Engineer: A lone cysteine sits on a helix at this site, among leucines, isoleucines and valines, with charged residues nearby. The target is a DUF937 domain-containing protein from Acetobacteraceae, and the binder is a nanobody.

Target sequence: MTESNFFTRAGDFLTGATGDHSGLITVLNEILGPITRKDQPTRLEARSKTPEVFDTVSQWQQQDKPPATTESMIRTLFSDAEIRRFSDETGLSAPAAMEILKVIVPLCARDRKRRQLRVPDEAT

Starting nanobody: EVQLVESGGGLVQAGGSLRLFCAASGFFYHVLFSAWLRQAPGKRREWVALILSRGRTFYADSVKDRFTISRDNAKNTVSLQMNSLKPEDTAIYFCARLNRFLEFLWGQGTQVTVSS

The two are predicted to dock like this:
Amino acid sequence: MTESNFFTRAGDFLTGATGDHSGLITVLNEILGPITRKDQPTRLEARSKTPEVFDTVSQWQQQDKPPATTESMIRTLFSDAEIRRFSDETGLSAPAAMEILKVIVPLCARDRKRRQLRVPDEAT
Amino acid sequence: EVQLVESGGGLVQAGGSLRLFCAASGFFYHVLFSAWLRQAPGKRREWVALILSRGRTFYADSVKDRFTISRDNAKNTVSLQMNSLKPEDTAIYFCARLNRFLEFLWGQGTQVTVSS
Repeated sequence: MTESNFFTRAGDFLTGATGDHSGLITVLNEILGPITRKDQPTRLEARSKTPEVFDTVSQWQQQDKPPATTESMIRTLFSDAEIRRFSDETGLSAPAAMEILKVIVPLCARDRKRRQLRVPDEAT
Repeated sequence: EVQLVESGGGLVQAGGSLRLFCAASGFFYHVLFSAWLRQAPGKRREWVALILSRGRTFYADSVKDRFTISRDNAKNTVSLQMNSLKPEDTAIYFCARLNRFLEFLWGQGTQVTVSS
């Protein structure tokens, strides 16, 4: 174990104003994968198995304040193993992890779409 | 520029009580939830209590029925009442908040030491 890992965590933890020091957004983004090009579906669009789910994800991506979603929607977009991974890696209990996912997944959809649209077109 | 500042930590005998407070130094708009976490030496960070914007609360099993998270919106503070304290509750306690921009704001922590 190196002291550099400890100092990095302590510094990140204490500065507080930048990025996700809790690991919530980091773990969710690792599960979802990298931002896709704007000519490709977003990762959440790709997970949408029905037109209704796709429409819901699309609405989140276009809204400034997408509301919290349902447990049913989270279980449609994520496997049980992925939900368990989020709980385990963040340290949240299973019930708290579900409530947090219901809140942050729509916001991540919005932010990931905004990031996708800002990616420059590939030249050659 | 907004900072969270924890206070109320200290040394207490097992079975005793402490109340922690978390104040913000400025506006932190659109808070989705507030939380208390703790970290003991050599252990990973642990979620202790969580309060959602609409008031629903969650607790770690190890503190359930002994700890109570509350929020005072007028004073922009969050508190943690800790009763029936045990030596295993010894840790640095941090408050945290998440806003709708997916930004976490963290305090620098307050030490709680529970002697047997």

Analyst: That cysteine is the target's Cys108. Numbering runs sequentially along each chain, not by an antibody scheme. Every structure and effect on binding here is computed, not measured. Each design puts substitutions into the template, the best nanobody so far.

Engineer: Before I put F104Y on the order sheet, does it hurt binding?

Analyst: Yes, predicted binding suffers. The binder's Phe104, in CDR3, rests against target Ser22. Tyrosine adds only a hydroxyl, yet no reliable pose emerges, so the cause is unclear.

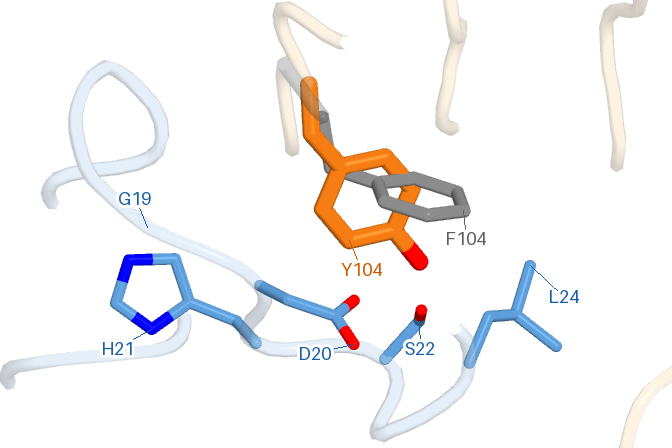
F104Y overlaid on the template's pose near target Ser22 and Leu24, with the old side chain gray, the new one orange and target residues blue. Throughout, dashed lines are the polar contacts of just the one model drawn; only those that persist from model to model count as bonds in the text.

Engineer: Does L32N+L52G+L102I cost us anything?

Analyst: Yes, the prediction loses binding and has no trustworthy pose. In the template, CDR1's Leu32 meets target Val103, CDR2's Leu52 grazes target Glu99 and Ile100, and CDR3's Leu102 sits against target Ile25, Leu107 and Cys108. Any of the three could disturb this largely nonpolar packing.

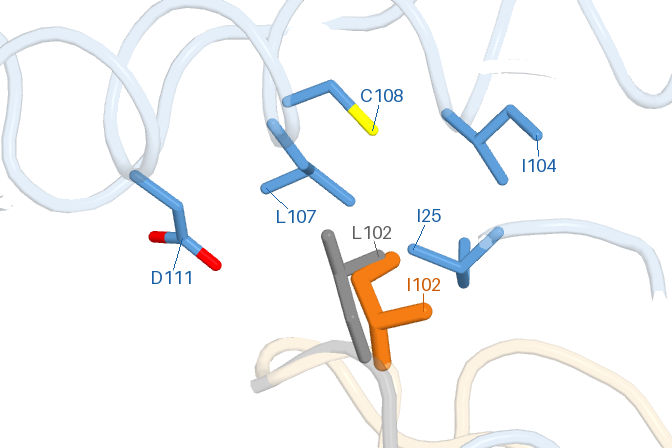
L102I overlaid on the template's pose near target Ile25, Leu107 and Cys108.

Engineer: How does F104L fare against the template?

Analyst: It is predicted to fare worse, with an uncertain pose. Leucine is hydrophobic but lacks the flat ring that meets target Ser22. Since tyrosine also loses, phenylalanine's particular shape and chemistry may matter here.

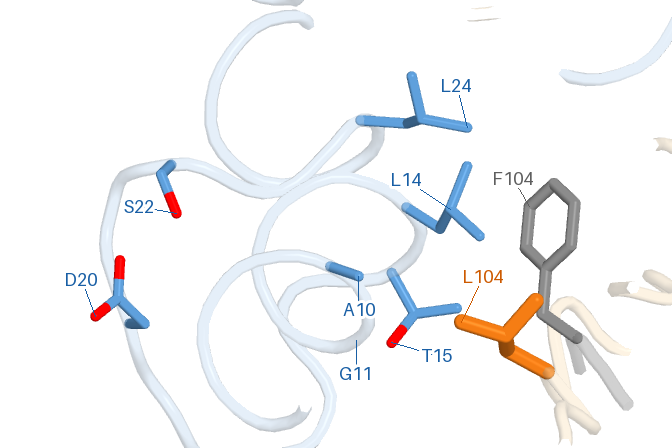
F104L near target Leu14, Ser22 and Leu24.

Engineer: I'm tempted to drop L32V. Would I miss a better binder?

Analyst: Not on this template, where expected binding declines. Valine is shorter than leucine and might reach target Val103 less well in this setting, but no dependable pose confirms that.

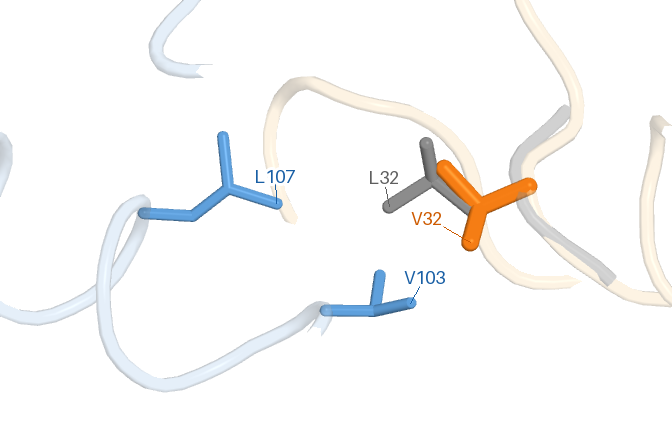
L32V overlaid on the template's pose near target Val103 and Leu107.

Engineer: Should F33Y+L105Y count as a gain of binding?

Analyst: No, it loses binding in the model, and its placement is uncertain. CDR1's Phe33 lies against target Leu24 and Ile100, which offer no side-chain partner for a hydroxyl. CDR3's Leu105 has no stable target contact, but may share the blame.

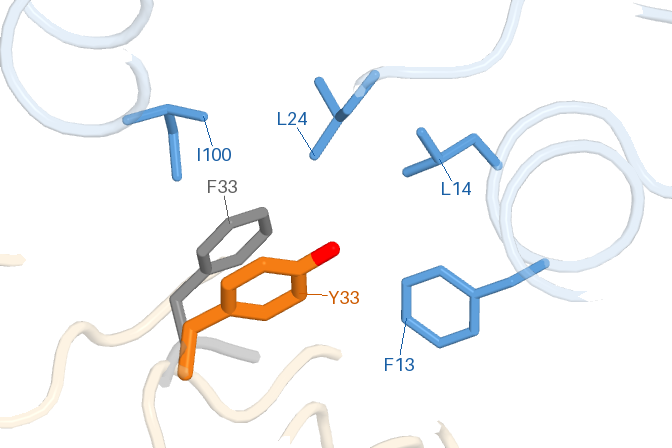
F33Y near target Phe13, Leu24 and Ile100.

Engineer: Does L32I+L50H+R100S improve complementarity?

Analyst: No, computed binding worsens, without a credible pose. The design reshapes the contact with target Val103, puts a polar ring where CDR2's Leu50 meets target Ile100, and removes the salt bridge from CDR3's Arg100 to target Asp64. This design alone cannot separate those effects.

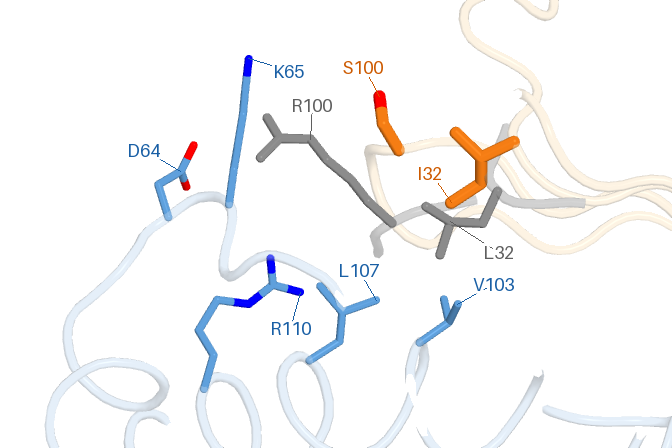
R100S and L32I overlaid on the template's pose near target Asp64, Lys65, Val103 and Arg110.

Engineer: Before I order R100S alone, does it hurt?

Analyst: No, it is predicted to help, and it becomes the template. The binder's Arg100 pairs with target Asp64 but also lies near the positive Lys65 and Arg110. Serine gives up the salt bridge, keeps the backbone hydrogen bond to Arg110 and touches target Leu107. The pose shifts, bringing framework Arg45 against target Phe7. Relief of charge repulsion may outweigh the lost bridge. The previous loss therefore probably comes from L32I, L50H or both.

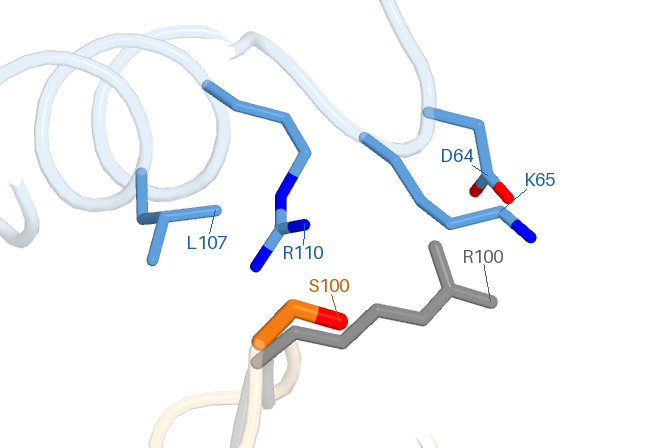
R100S near target Asp64, Lys65, Leu107 and Arg110.

Engineer: Is there a binding cost to F101L?

Analyst: No, predicted binding holds about level, and the template stays. CDR3's Phe101 only brushes target Arg110, and leucine likewise skims Arg110 and Asp111, so there seems little to lose. Elsewhere, binder Leu102 picks up target Ile104, while binder Arg45 leaves target Phe7.

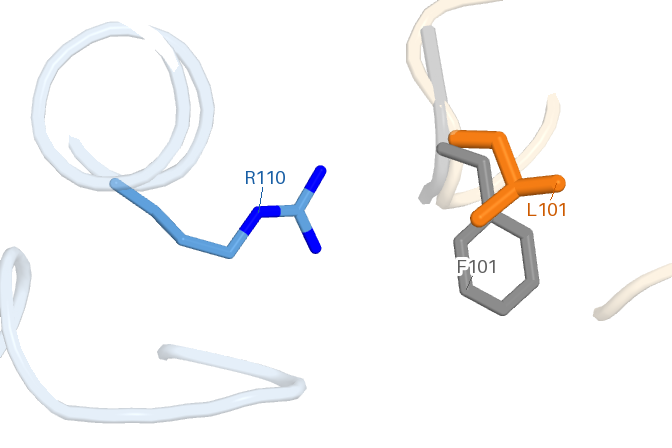
F101L near target Arg110.

Engineer: How does L50M+L102K+L105Y compare?

Analyst: Far worse in the prediction, with no reliable pose. Lysine brings a charge to the hydrophobic patch of target Ile25, Leu107 and Cys108, a plausible penalty. However, methionine also alters the contact with target Ile100, and the effect of binder Tyr105 is unknown.

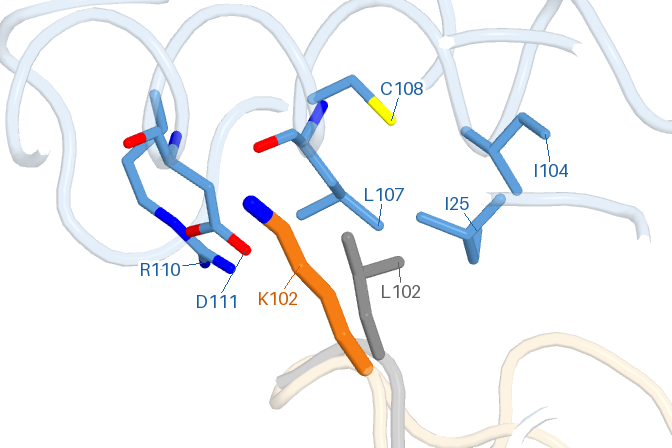
L102K overlaid on the template's pose near target Ile25, Leu107 and Cys108.

Engineer: Would dropping L102I+L105Q mean missing a better binder?

Analyst: No, modelled binding declines. Isoleucine branches closer to the backbone than leucine, and it keeps target Ile25 and Leu107 but misses Cys108. The pose moves, separating binder Arg45 from target Phe7 and binder Trp106 from target Ser22. Binder position 105 still makes no lasting contact, so I suspect the isoleucine, though it isn't isolated.

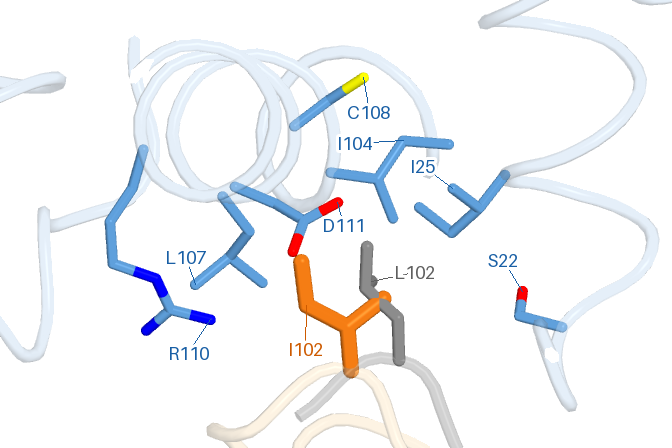
L102I near target Ile25, Leu107 and Cys108.

Engineer: Is R56N+F58R+L105T a gain-of-binding variant?

Analyst: No, it shows a large predicted loss and no convincing pose. In CDR2, Arg56 forms a salt bridge with target Glu99, and Phe58 covers target Pro95, Ala96 and Glu99. The design removes that charge and trades the ring for a flexible, charged chain. Either could matter, as could L105T.

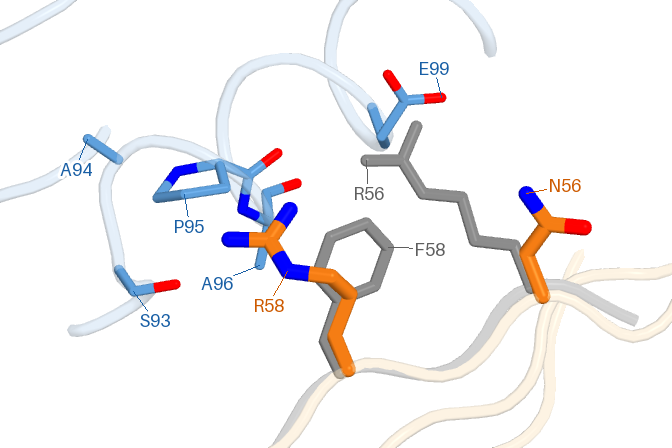
F58R and R56N overlaid on the template's pose near target Pro95, Ala96 and Glu99.

Engineer: Does R56K make for a better fit?

Analyst: Yes, computed binding improves, and this is the new template. Lysine keeps the positive charge, but the pose shifts and it only grazes target Glu99, where arginine has close packing and a salt bridge. The contacts don't explain the gain.

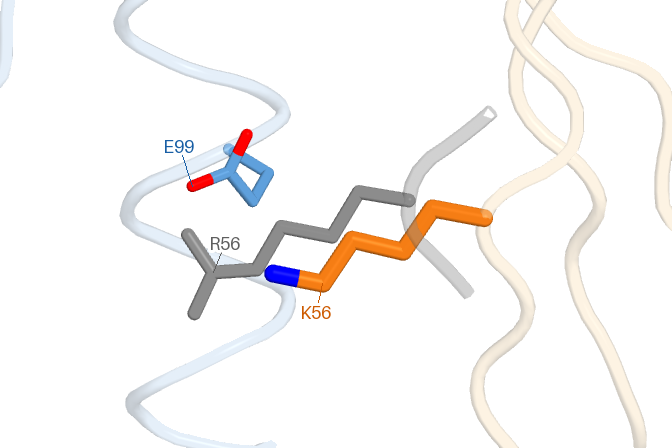
R56K near target Glu99.

Engineer: Before H30W+F33H+L98I goes on the sheet, does it hurt?

Analyst: Yes, predicted binding suffers badly, and the pose is unresolved. CDR1's His30 hydrogen-bonds to target Lys65, which bulky tryptophan may not manage. Histidine at binder position 33 is smaller and more polar than the phenylalanine facing target Leu24 and Ile100. CDR3's Leu98 has only a glancing contact with target Ile104. No single substitution can be blamed.

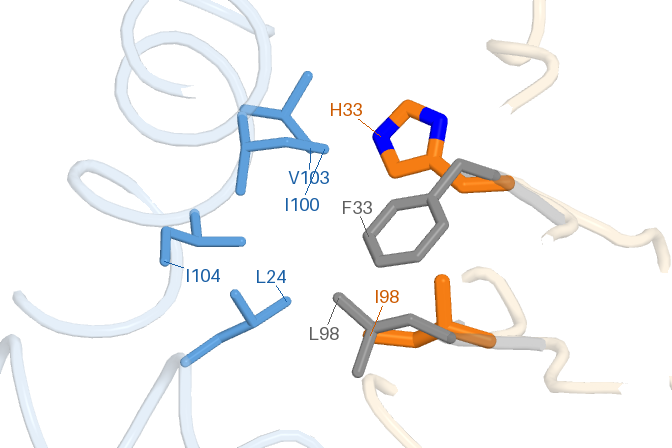
F33H and L98I overlaid on the template's pose near target Leu24, Ile100 and Ile104.

Engineer: Do we pay anything for L32F+F58Y?

Analyst: Yes, a great deal of binding is lost in the model, along with any dependable pose. Phenylalanine may crowd target Val103, while tyrosine adds a hydroxyl to the ring covering target Pro95 and Ala96.

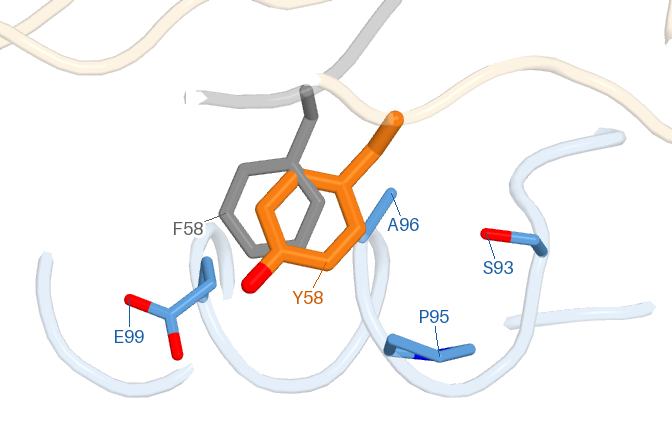
F58Y near target Pro95, Ala96 and Glu99.

Engineer: How does F58Y fare by itself?

Analyst: Worse than the template, by prediction. In a shifted pose, the ring keeps target Glu99 but loses Pro95 and Ala96, so that nonpolar spot may not accommodate a hydroxyl. The pair's larger loss suggests L32F adds harm of its own.

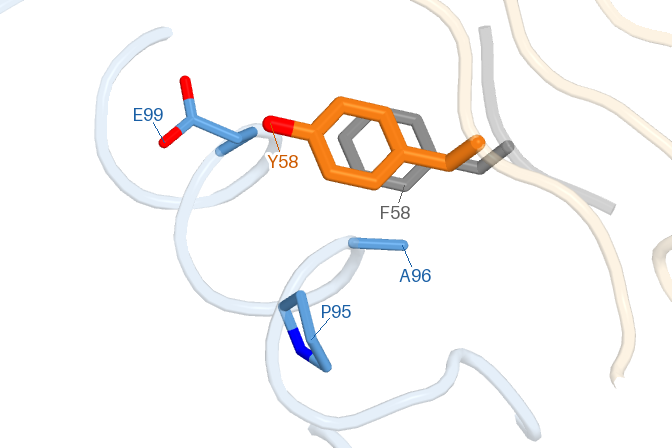
F58Y near target Pro95, Ala96 and Glu99.

Engineer: If I leave L102V off the panel, do I miss an improvement?

Analyst: No, expected binding falls steeply. The pose shifts, and valine, like isoleucine, keeps target Ile25 and Leu107 while losing Cys108. Leucine's longer reach and later branch seem to suit this patch.

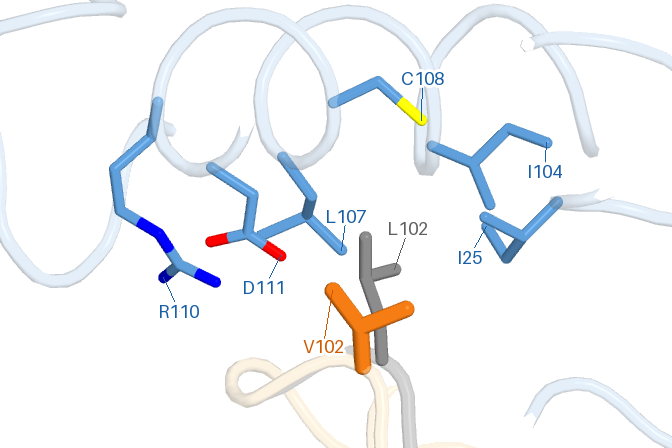
L102V near target Ile25, Leu107 and Cys108.

Engineer: Should I regard H30D+R54S+F101Y as gaining binding?

Analyst: Yes, it gains in the prediction, and all three enter the template. The pose adjusts, and binder Asp30 forms a salt bridge with target Lys65 in place of histidine's hydrogen bond. Binder Tyr101 lightly touches target Asp64 and Lys65 as well as Arg110 and Asp111. CDR2 position 54 has no consistent contact before or after. The new charge pair is a plausible cause, but the credit belongs to the set.

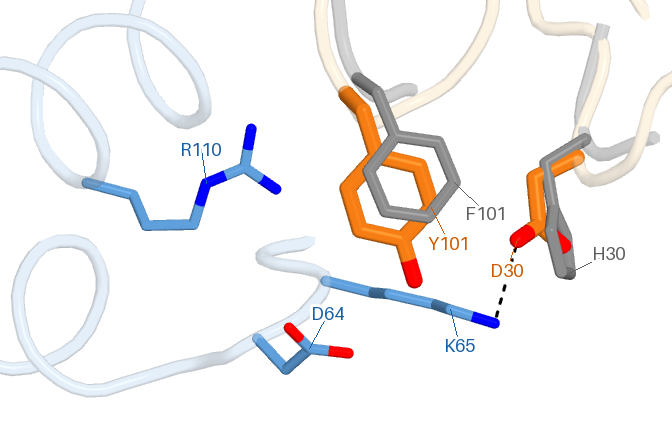
F101Y and H30D near target Asp64, Lys65 and Arg110.

Engineer: Does L32V+L52F improve complementarity?

Analyst: Yes, modelled binding improves, and both carry forward. Binder Leu52 meets only target Glu99, whereas phenylalanine spans Glu99, Ile100 and Val103. Binder Val32 keeps the Val103 contact. As the pose shifts, framework Leu37 reaches target Phe13, and binder Lys56 settles against target Glu99, though near the positive Lys102. L32V alone loses on the starting design, so perhaps valine works when a larger neighbor shares Val103. Other substitutions have accumulated too, so that remains an inference.

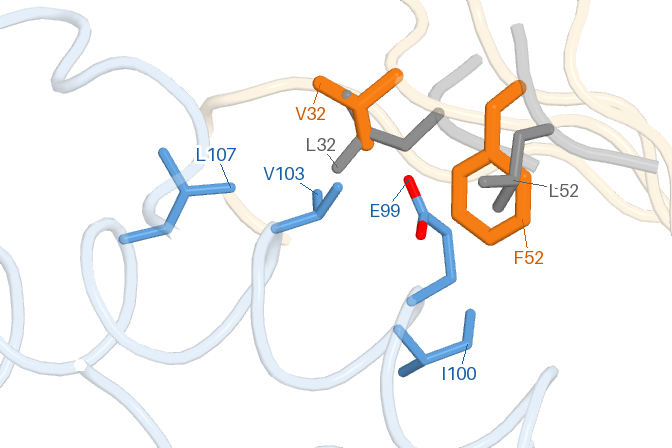
L52F and L32V near target Glu99, Ile100 and Val103.

Engineer: Before I order L102R, does it hurt binding?

Analyst: Yes, predicted binding suffers heavily. Arginine still touches target Ile25, Leu107 and Cys108 and adds a salt bridge to Asp111, but it lies near target Arg110. The pose moves, and binder Leu37 loses target Phe13. The bridge apparently cannot repay placing a charge by a hydrophobic patch and another positive residue.

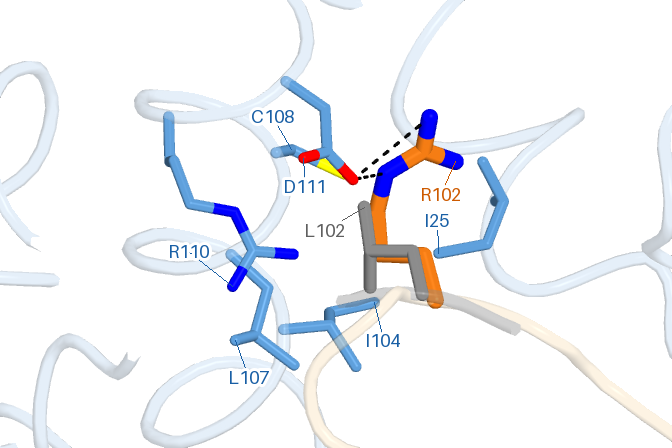
L102R near target Leu107, Cys108, Arg110 and Asp111.

Engineer: Which design is best overall?

Analyst: The one carrying H30D+L32V+L52F+R54S+R56K+S100's parent substitution R100S+F101Y. It is predicted to bind far better than the start, with a confidently modelled interface.

Its sequence is: EVQLVESGGGLVQAGGSLRLFCAASGFFYDVVFSAWLRQAPGKRREWVALIFSSGKTFYADSVKDRFTISRDNAKNTVSLQMNSLKPEDTAIYFCARLNSYLEFLWGQGTQVTVSS

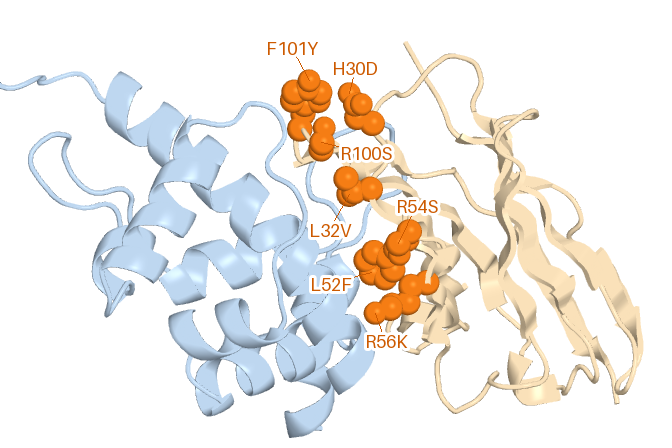
The final complex, with the target pale blue, the binder pale orange and side chains that differ from the start as orange spheres.

Engineer: What does this target want from a binder?

Analyst: The predictions favor a closely fitted hydrophobic center. The binder's Leu102 covers target Ile25, Leu107 and Cys108, and its Phe58 covers target Pro95, Ala96 and Glu99. Binder Val32, Phe33, Leu50 and Phe52 together meet target Leu24, Ile100 and Val103. Framework Leu37, Trp47 and Trp106 gather around target Phe13.

Around that center, they favor polar groups matched to their neighbors. In the final model, binder Asp30 and Lys56 form salt bridges with target Lys65 and Glu99, respectively. Binder Tyr101 hydrogen-bonds to target Asp64, and the small, neutral Ser100 keeps a backbone hydrogen bond to target Arg110.

On the binder, they disfavor charged or beta-branched residues at 102, arginine at 100, a hydroxyl on the ring at 58, and tyrosine or leucine at 104. Designs with more polar rings at 33 also lose, though always alongside other substitutions. Here the predictions reward hydrophobic fit more consistently than an extra salt bridge.